The target is an acyl-CoA thioesterase from Actinomycetota, a member of the enzyme class that hydrolyses acyl-CoA thioesters.

Its sequence, possibly a single domain, is: MKYSHKAFVRWDDLDAMGHVNNAKYLTFAQEARFEWSFMQHHSKGEMPGLMAMVVARAEVDFFKGIMLGGIFVDVDLWVEKIGNSSFNMVYEIRNGEDLCARIRTVQVGVDESVSKSRPLNEDERKFLEQYLIQEG

The starting design is a 63-residue minibinder: GGQILDNPDFEDYDDWVEAIRERAGFATEQEAADYALANAQAIEDIAPDGRQRTYQRVRLPPR

Backbone model:
């Protein structure tokens, strides 16, 4: 399934050209991922969906600028692929019906010292599989 | 030694790690993964199709 998050766009997010700074799209994606993997479980007294991860790759397609602060935009995310120690995610950021950006990231499981990679554990795989949508 | 391996040139992260293991001569995938984590440079560029990218690059050690 897809997970949907509401991201608040601050007036401070706009650059001197009146558009949301391109780097902020990755921030919106990060906040959506945190809500998805941690906050929705924490508020229910559950274990987090994912343990320690790092981002090994991020790619952003920009389609349409966001030119207004003080609004919410939609961030939809899902898992595209699950590997041994890594997984691939897709994020789509919409202002109303307008697709503004698509983001792809690769996260890698690491130990708590962030010094070594590790295989995804069984609980993490089970969590990720709920959101796995493979495009043919 | 000295070969450059860029993560986006591989479909899967695990394929990139195996390429590091094989070409650098590590005994295990874990050793190669640890090397990648410790030694990768973050690269920011623009792909030929216009996508903005941030990714991991490693320079292989001598065999």
């Amino acid at each position: 399934m897809k997970y949907s998050h509401k991201a608040f766009v601050r007036w401070d997010d706009l650059d001197a050209m009146g558009h949301v700074n391109n780097a902020k799209y990755l921030t919106f994606a990060q906040e959506a991922r945190f809500e998805w993997s941690f906050m929705q479980h924490h508020s229910k007294g559950e274990m987090p969906g994912l343990m320690a991860m790092v981002v090994a790759r991020a790619e952003v397609d920009f389609f349409k600028g966001i030119m207004l602060g003080g609004i919410f935009v939609d961030v939809d995310l899902w898992v595209e692929k699950i590997g041994n120690s890594s997984f691939n995610m897709v994020y789509e950021i919409r202002n109303g019906e307008d697709l503004c950006a698509r983001i792809r990231t690769v996260q890698v499981g690491v130990d708590e010292s962030v010094s070594k990679s590790r295989p995804l554990n069984e609980d993490e795989r089970k969590f990720l599989e709920q959101y796995l949508i493979q495009e043919g | 030694g000295g070969q450059i391996l860029d993560n986006p040139d591989f479909e899967d992260y695990d394929d990139w790690v195996e390429a590091i293991r094989e070409r650098a001569g590590f005994a295990t995938e874990q050793e190669a993964a640890d090397y990648a984590l410790a030694n990768a440079q973050a690269i920011e560029d623009i792909a030929p199709d216009g996508r903005q990218r941030t990714y991991q690059r490693v320079r292989l050690p001598p065999r």

The site centres on a target strand running through A56 to F62, against which binder residues 51 to 56 form a paired strand. Alongside it, a binder loop and the first helix reach target R57, K81, N84 and the surface around V108, while the second helix meets the target loop at S115 to S117. All structures and binding outcomes here are computed, and none comes from an experiment.

The binder with T54->I should bind the target about as avidly as the parent sequence, the best design so far. This strand position hydrogen-bonds to target A58 backbone to backbone, which either side chain permits. The swap is not retained.

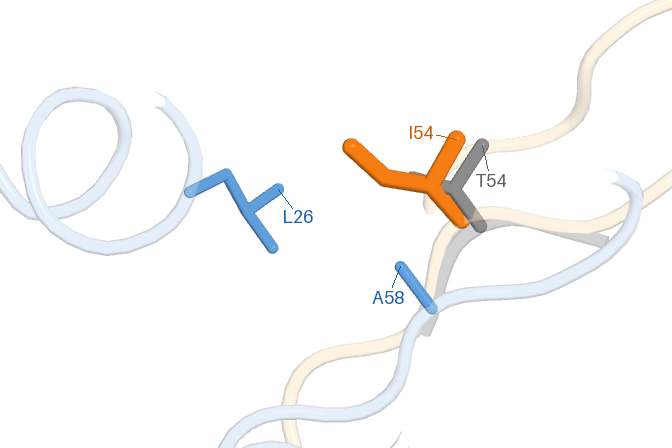
T54->I beside target L26 and A58, with the old side chain gray, the new one orange and target residues blue. In every panel, a dashed line is a polar contact in that particular model; the text goes by what most predictions agree on, which may be fewer bonds.

With L37->Q/R51->L/R53->E, the binder is predicted to bind far more loosely. In the parent sequence, L37 rests against target V110, S115 and K116, while both arginines contact target E59, R51 through a salt bridge. The mutant cannot be placed reliably and is discarded. Lost charge complementarity is a plausible cause, although no swap is isolated.

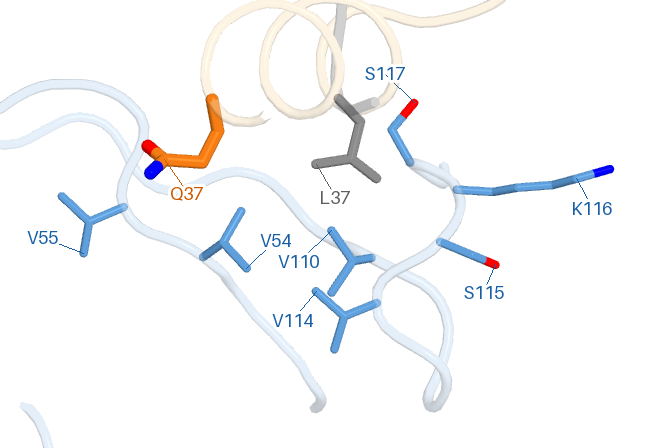
L37->Q, laid onto the earlier pose, near target V110, S115 and K116.

F10->L/Q52->H/R53->S seems to hurt predicted binding. Binder F10 originally only grazes target R57, whereas Q52 pairs with the backbone of target V60 and lies against F62, and R53 contacts target E59. The mutant's placement is uncertain, so the loss cannot be traced to any one contact, and the parent sequence stands.

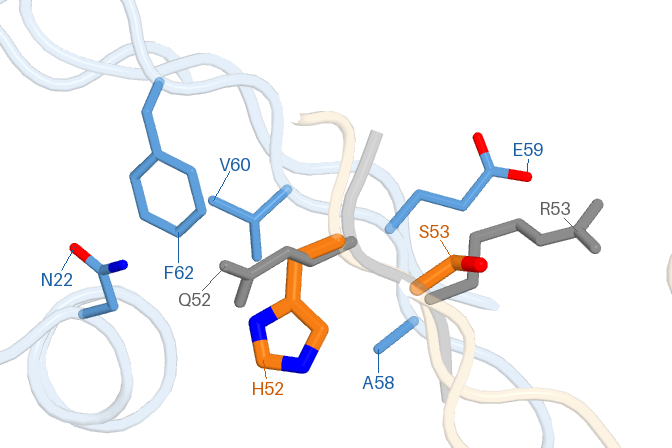
Q52->H/R53->S beside target E59, V60 and F62.

Following Y13->S/D14->H/T54->E, the binder is expected to bind much more weakly. Binder Y13 normally covers target A56, S86, V106 and V108, and D14 hydrogen-bonds to the backbone of target N84. Serine may be too small to cover that surface, but with three swaps and no dependable model of the complex, this remains an inference. None is kept.

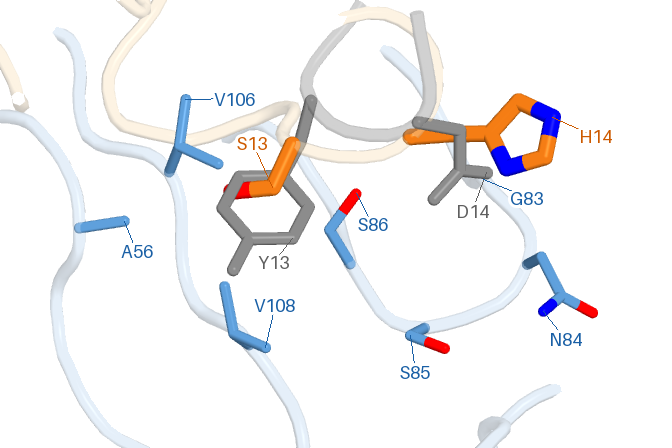
Y13->S/D14->H, laid onto the earlier pose, near target N84, S86 and V108.

The binder with Y13->F/D14->A/Y55->E should bind far less avidly than the parent sequence. A ring survives at position 13, but alanine lacks the carboxylate that D14 offers target N84, and glutamate replaces the ring lying against target R57. No convincing binding mode emerges to distinguish these effects, and the mutant is dropped.

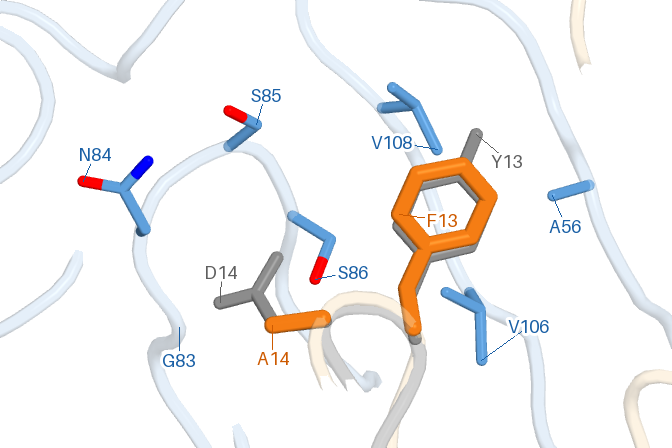
Y13->F/D14->A, laid onto the earlier pose, near target A56, N84 and V106.

For Y13->Q/D14->Y/A33->Q, the prediction is much looser binding. The mutant gives up both the ring facing target V106 and V108 and the acid facing N84, and it enlarges an alanine that only brushes target S117. Its position on the target is unresolved, and any of these changes could contribute. The starting design remains the parent sequence.

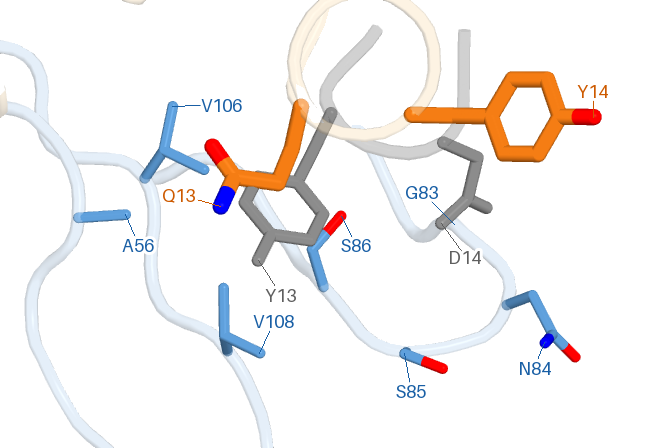
Y13->Q/D14->Y beside target N84, S86, V106 and V108.

Q56->F seems to help predicted binding. Like glutamine, phenylalanine pairs with the backbone of target A56 and rests against it, but the ring probably suits this nonpolar neighbour better. Elsewhere, binder N7 gains packing against target R57 and binder D34 gains a hydrogen bond to the target S117 backbone, while binder L37 loses contact with target V110. This mutant becomes the parent sequence.

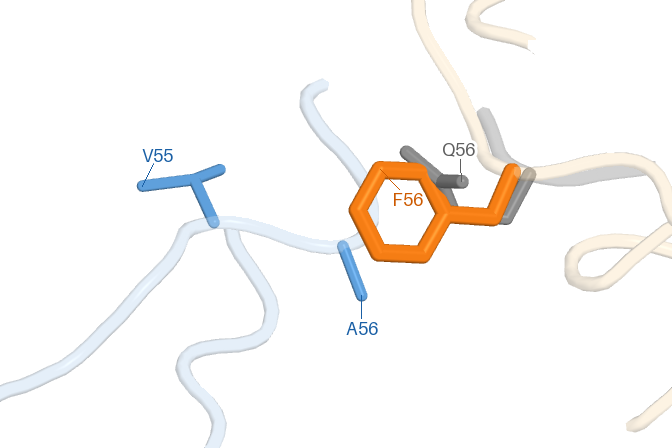
Q56->F beside target V55 and A56.

Following F10->L, the binder is expected to bind much more weakly. The backbone hydrogen bond from F10 to target R57 gives way to one with target N88, and leucine lies against target R57, E59, R104 and V106. Binder L37 also regains target V110. These added contacts do not explain the loss, and F10 stays.

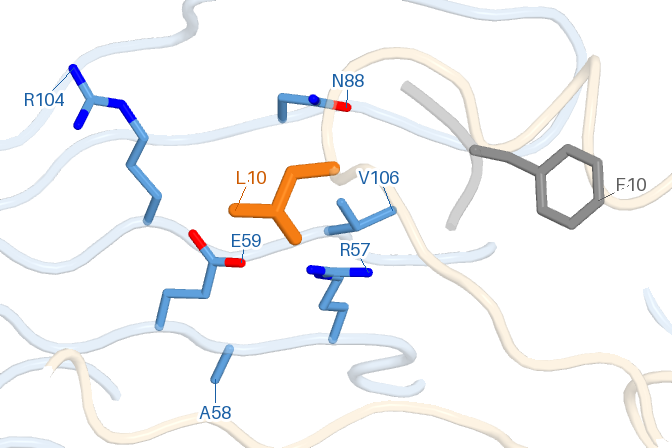
F10->L, with the old binder laid onto the new pose, near target R57, E59, N88, R104 and V106.

The binder with Y55->R should bind far less avidly than the parent sequence. Tyrosine lies against target R57, and an arginine here would bring two positive charges together. Repulsion is a reasonable guess, though the mutant has no trustworthy bound arrangement to support it. The swap is rejected.

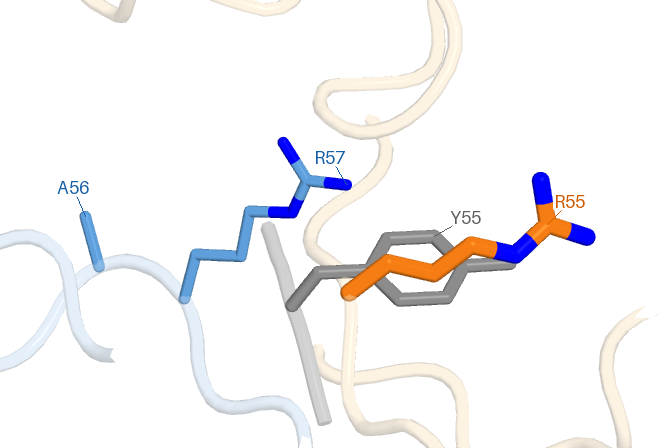
Y55->R beside target A56 and R57.

With Y55->T, the binder is predicted to bind far more loosely, again without a well-defined complex. Threonine is uncharged and generally comfortable in strands, so repulsion cannot account for both mutants. The likelier common cause is loss of the broad aromatic face against target R57, and Y55 is retained.

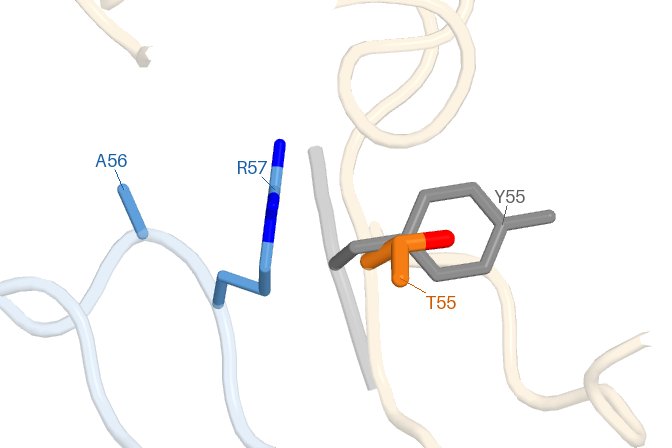
Y55->T beside target A56 and R57.

R51->F seems to hurt predicted binding severely. In the parent sequence, arginine forms a salt bridge with target E59 and contacts V60 and D61. Phenylalanine offers bulk without charge, and the mutant cannot be positioned with confidence, suggesting that the ion pair matters. R51 stays.

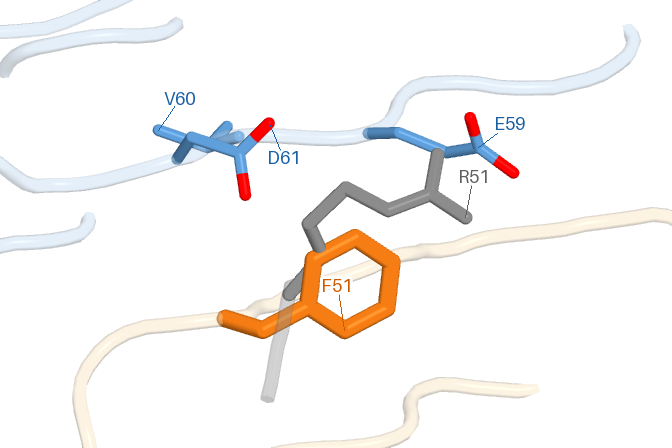
R51->F beside target E59, V60 and D61.

Following P8->K/A33->N/L37->E, the binder is expected to bind much more weakly. Beforehand, binder P8 touches target R57, A33 sits at the fringe of target S117, and L37 lies against target K116 and S117. Lysine could loosen the binder loop, and the polar swaps could disturb helix packing, but the mutant's geometry is too uncertain to say. All three are set aside.

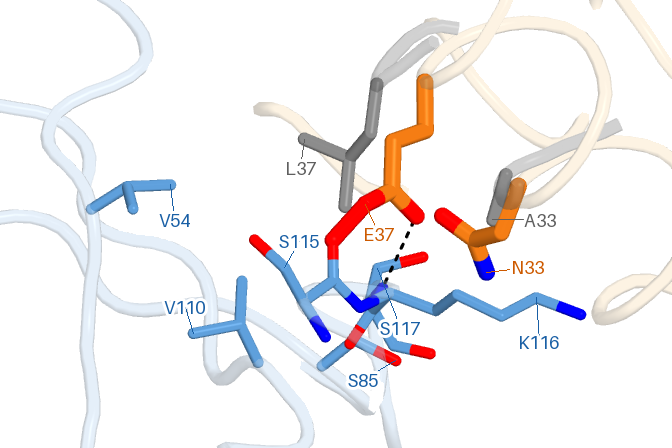
A33->N/L37->E near target V110, S115, K116 and S117.

The binder with R53->L should bind less avidly than the parent sequence. Leucine still touches target E59, but packing is lost between binder N7 and target R57 and between binder R51 and target V60. A positive charge near E59 may therefore help even without a salt bridge, and the arginine is kept.

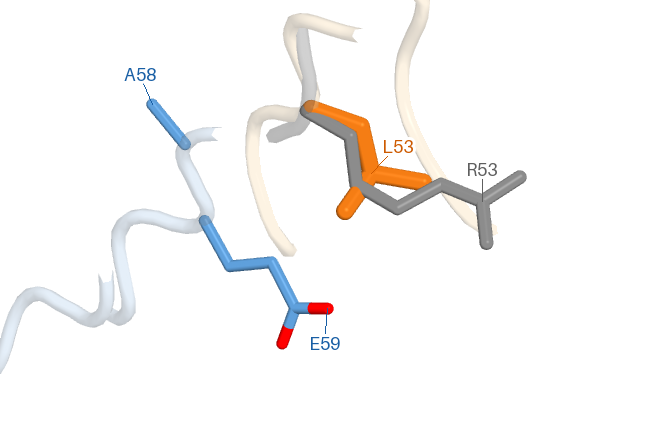
R53->L beside target A58 and E59.

For Y13->F/D14->E/T54->I, the prediction is tighter binding. Where D14 bonds only to the target N84 backbone, E14 hydrogen-bonds to the backbones of N84, S85 and S86 and to the S86 side chain, and packs against G83 and N84. Its extra methylene plausibly lets the carboxylate reach further into this loop. Binder F13 keeps target S86 and V108, leaves A56 and V106, and gains S117, while I54 preserves the pairing with target A58.

Nearby, binder E11 gains a salt bridge with target K81 and a backbone hydrogen bond to N88, although binder D34 loses its bond to target S117. The gain cannot be assigned to one swap, and all three pass into the parent sequence.

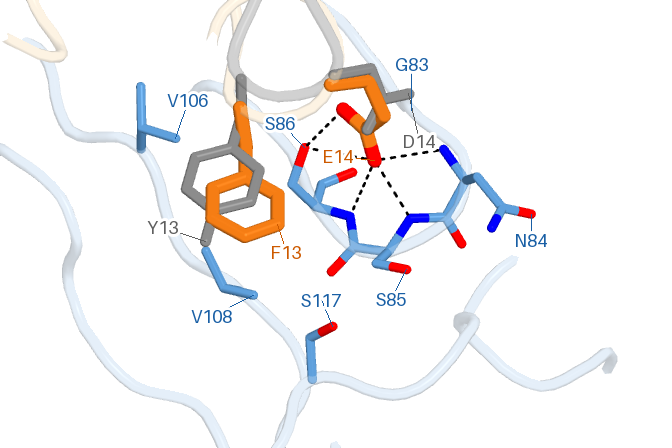
Y13->F/D14->E beside target G83 to S86, V108 and S117.

Q52->L seems neutral for predicted binding. Leucine keeps the backbone pairing with target V60 and the contact with F62, and adds packing against V60 to no evident benefit. The backbone may matter more than the side chain here, and the parent sequence keeps Q52.

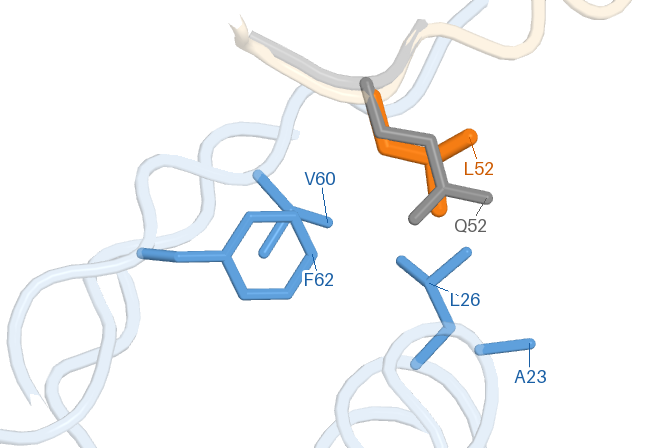
Q52->L beside target L26, V60 and F62.

Following D12->Q, the binder is expected to bind more strongly. Glutamine still lies against target K81 but gives up the aspartate's salt bridge, so the contacts alone do not explain the gain. Since binder E11 already pairs with K81, a second acid may be dispensable in this strongly acidic stretch. The swap is carried forward.

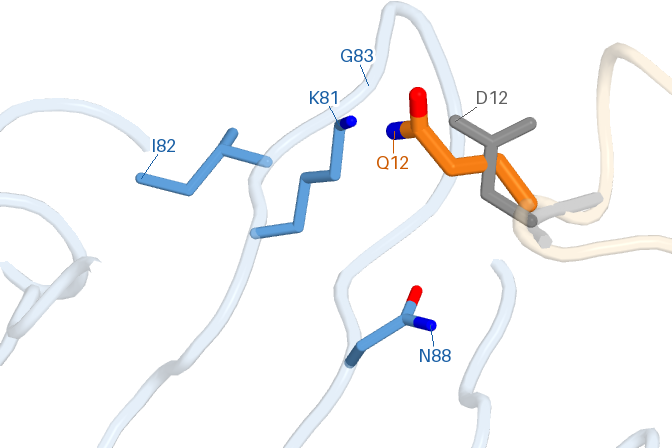
D12->Q beside target K81, I82, G83 and N88.

The best design overall carries D12->Q/Y13->F/D14->E/T54->I/Q56->F. Its interface is modelled with confidence, and its predicted binding is far better than that of the starting design.

Its sequence is: GGQILDNPDFEQFEDWVEAIRERAGFATEQEAADYALANAQAIEDIAPDGRQRIYFRVRLPPR

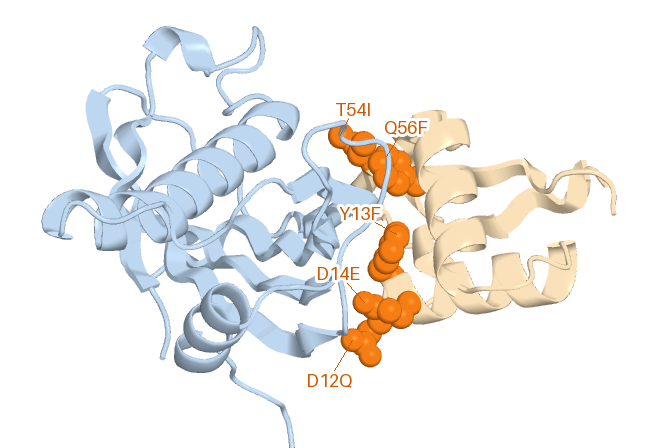
The final complex, with the target pale blue, the binder pale orange and side chains that differ from the start as orange spheres.

The predictions favor a binder whose strand pairs with target V60, A58 and A56 through the backbones of positions 52, 54 and 56. Positions 52 and 54 tolerate leucine and isoleucine respectively, while 56 benefits from phenylalanine. The alternating positions want side chains that complement the target's charged residues, with arginines at 51 and 53 facing E59 and tyrosine at 55 against R57.

Beyond the strand, the predictions favor phenylalanine at binder position 10 and a neutral glutamine at 12, with E11 supplying the charge for target K81. Phenylalanine at 13 and glutamate at 14, favored as a set with I54, put a ring against target V108 and a carboxylate against the backbone of N84 to S86. On the second helix, binder Q30, D34 and L37 cover target S115 to S117, though none is tested alone. The changes to avoid are hydrophobic replacements for the two arginines and loss of the ring at 10 or 55. Evidence from combined swaps also argues, less firmly, against removing the ring at 13, removing the acid at 14 or making position 37 polar.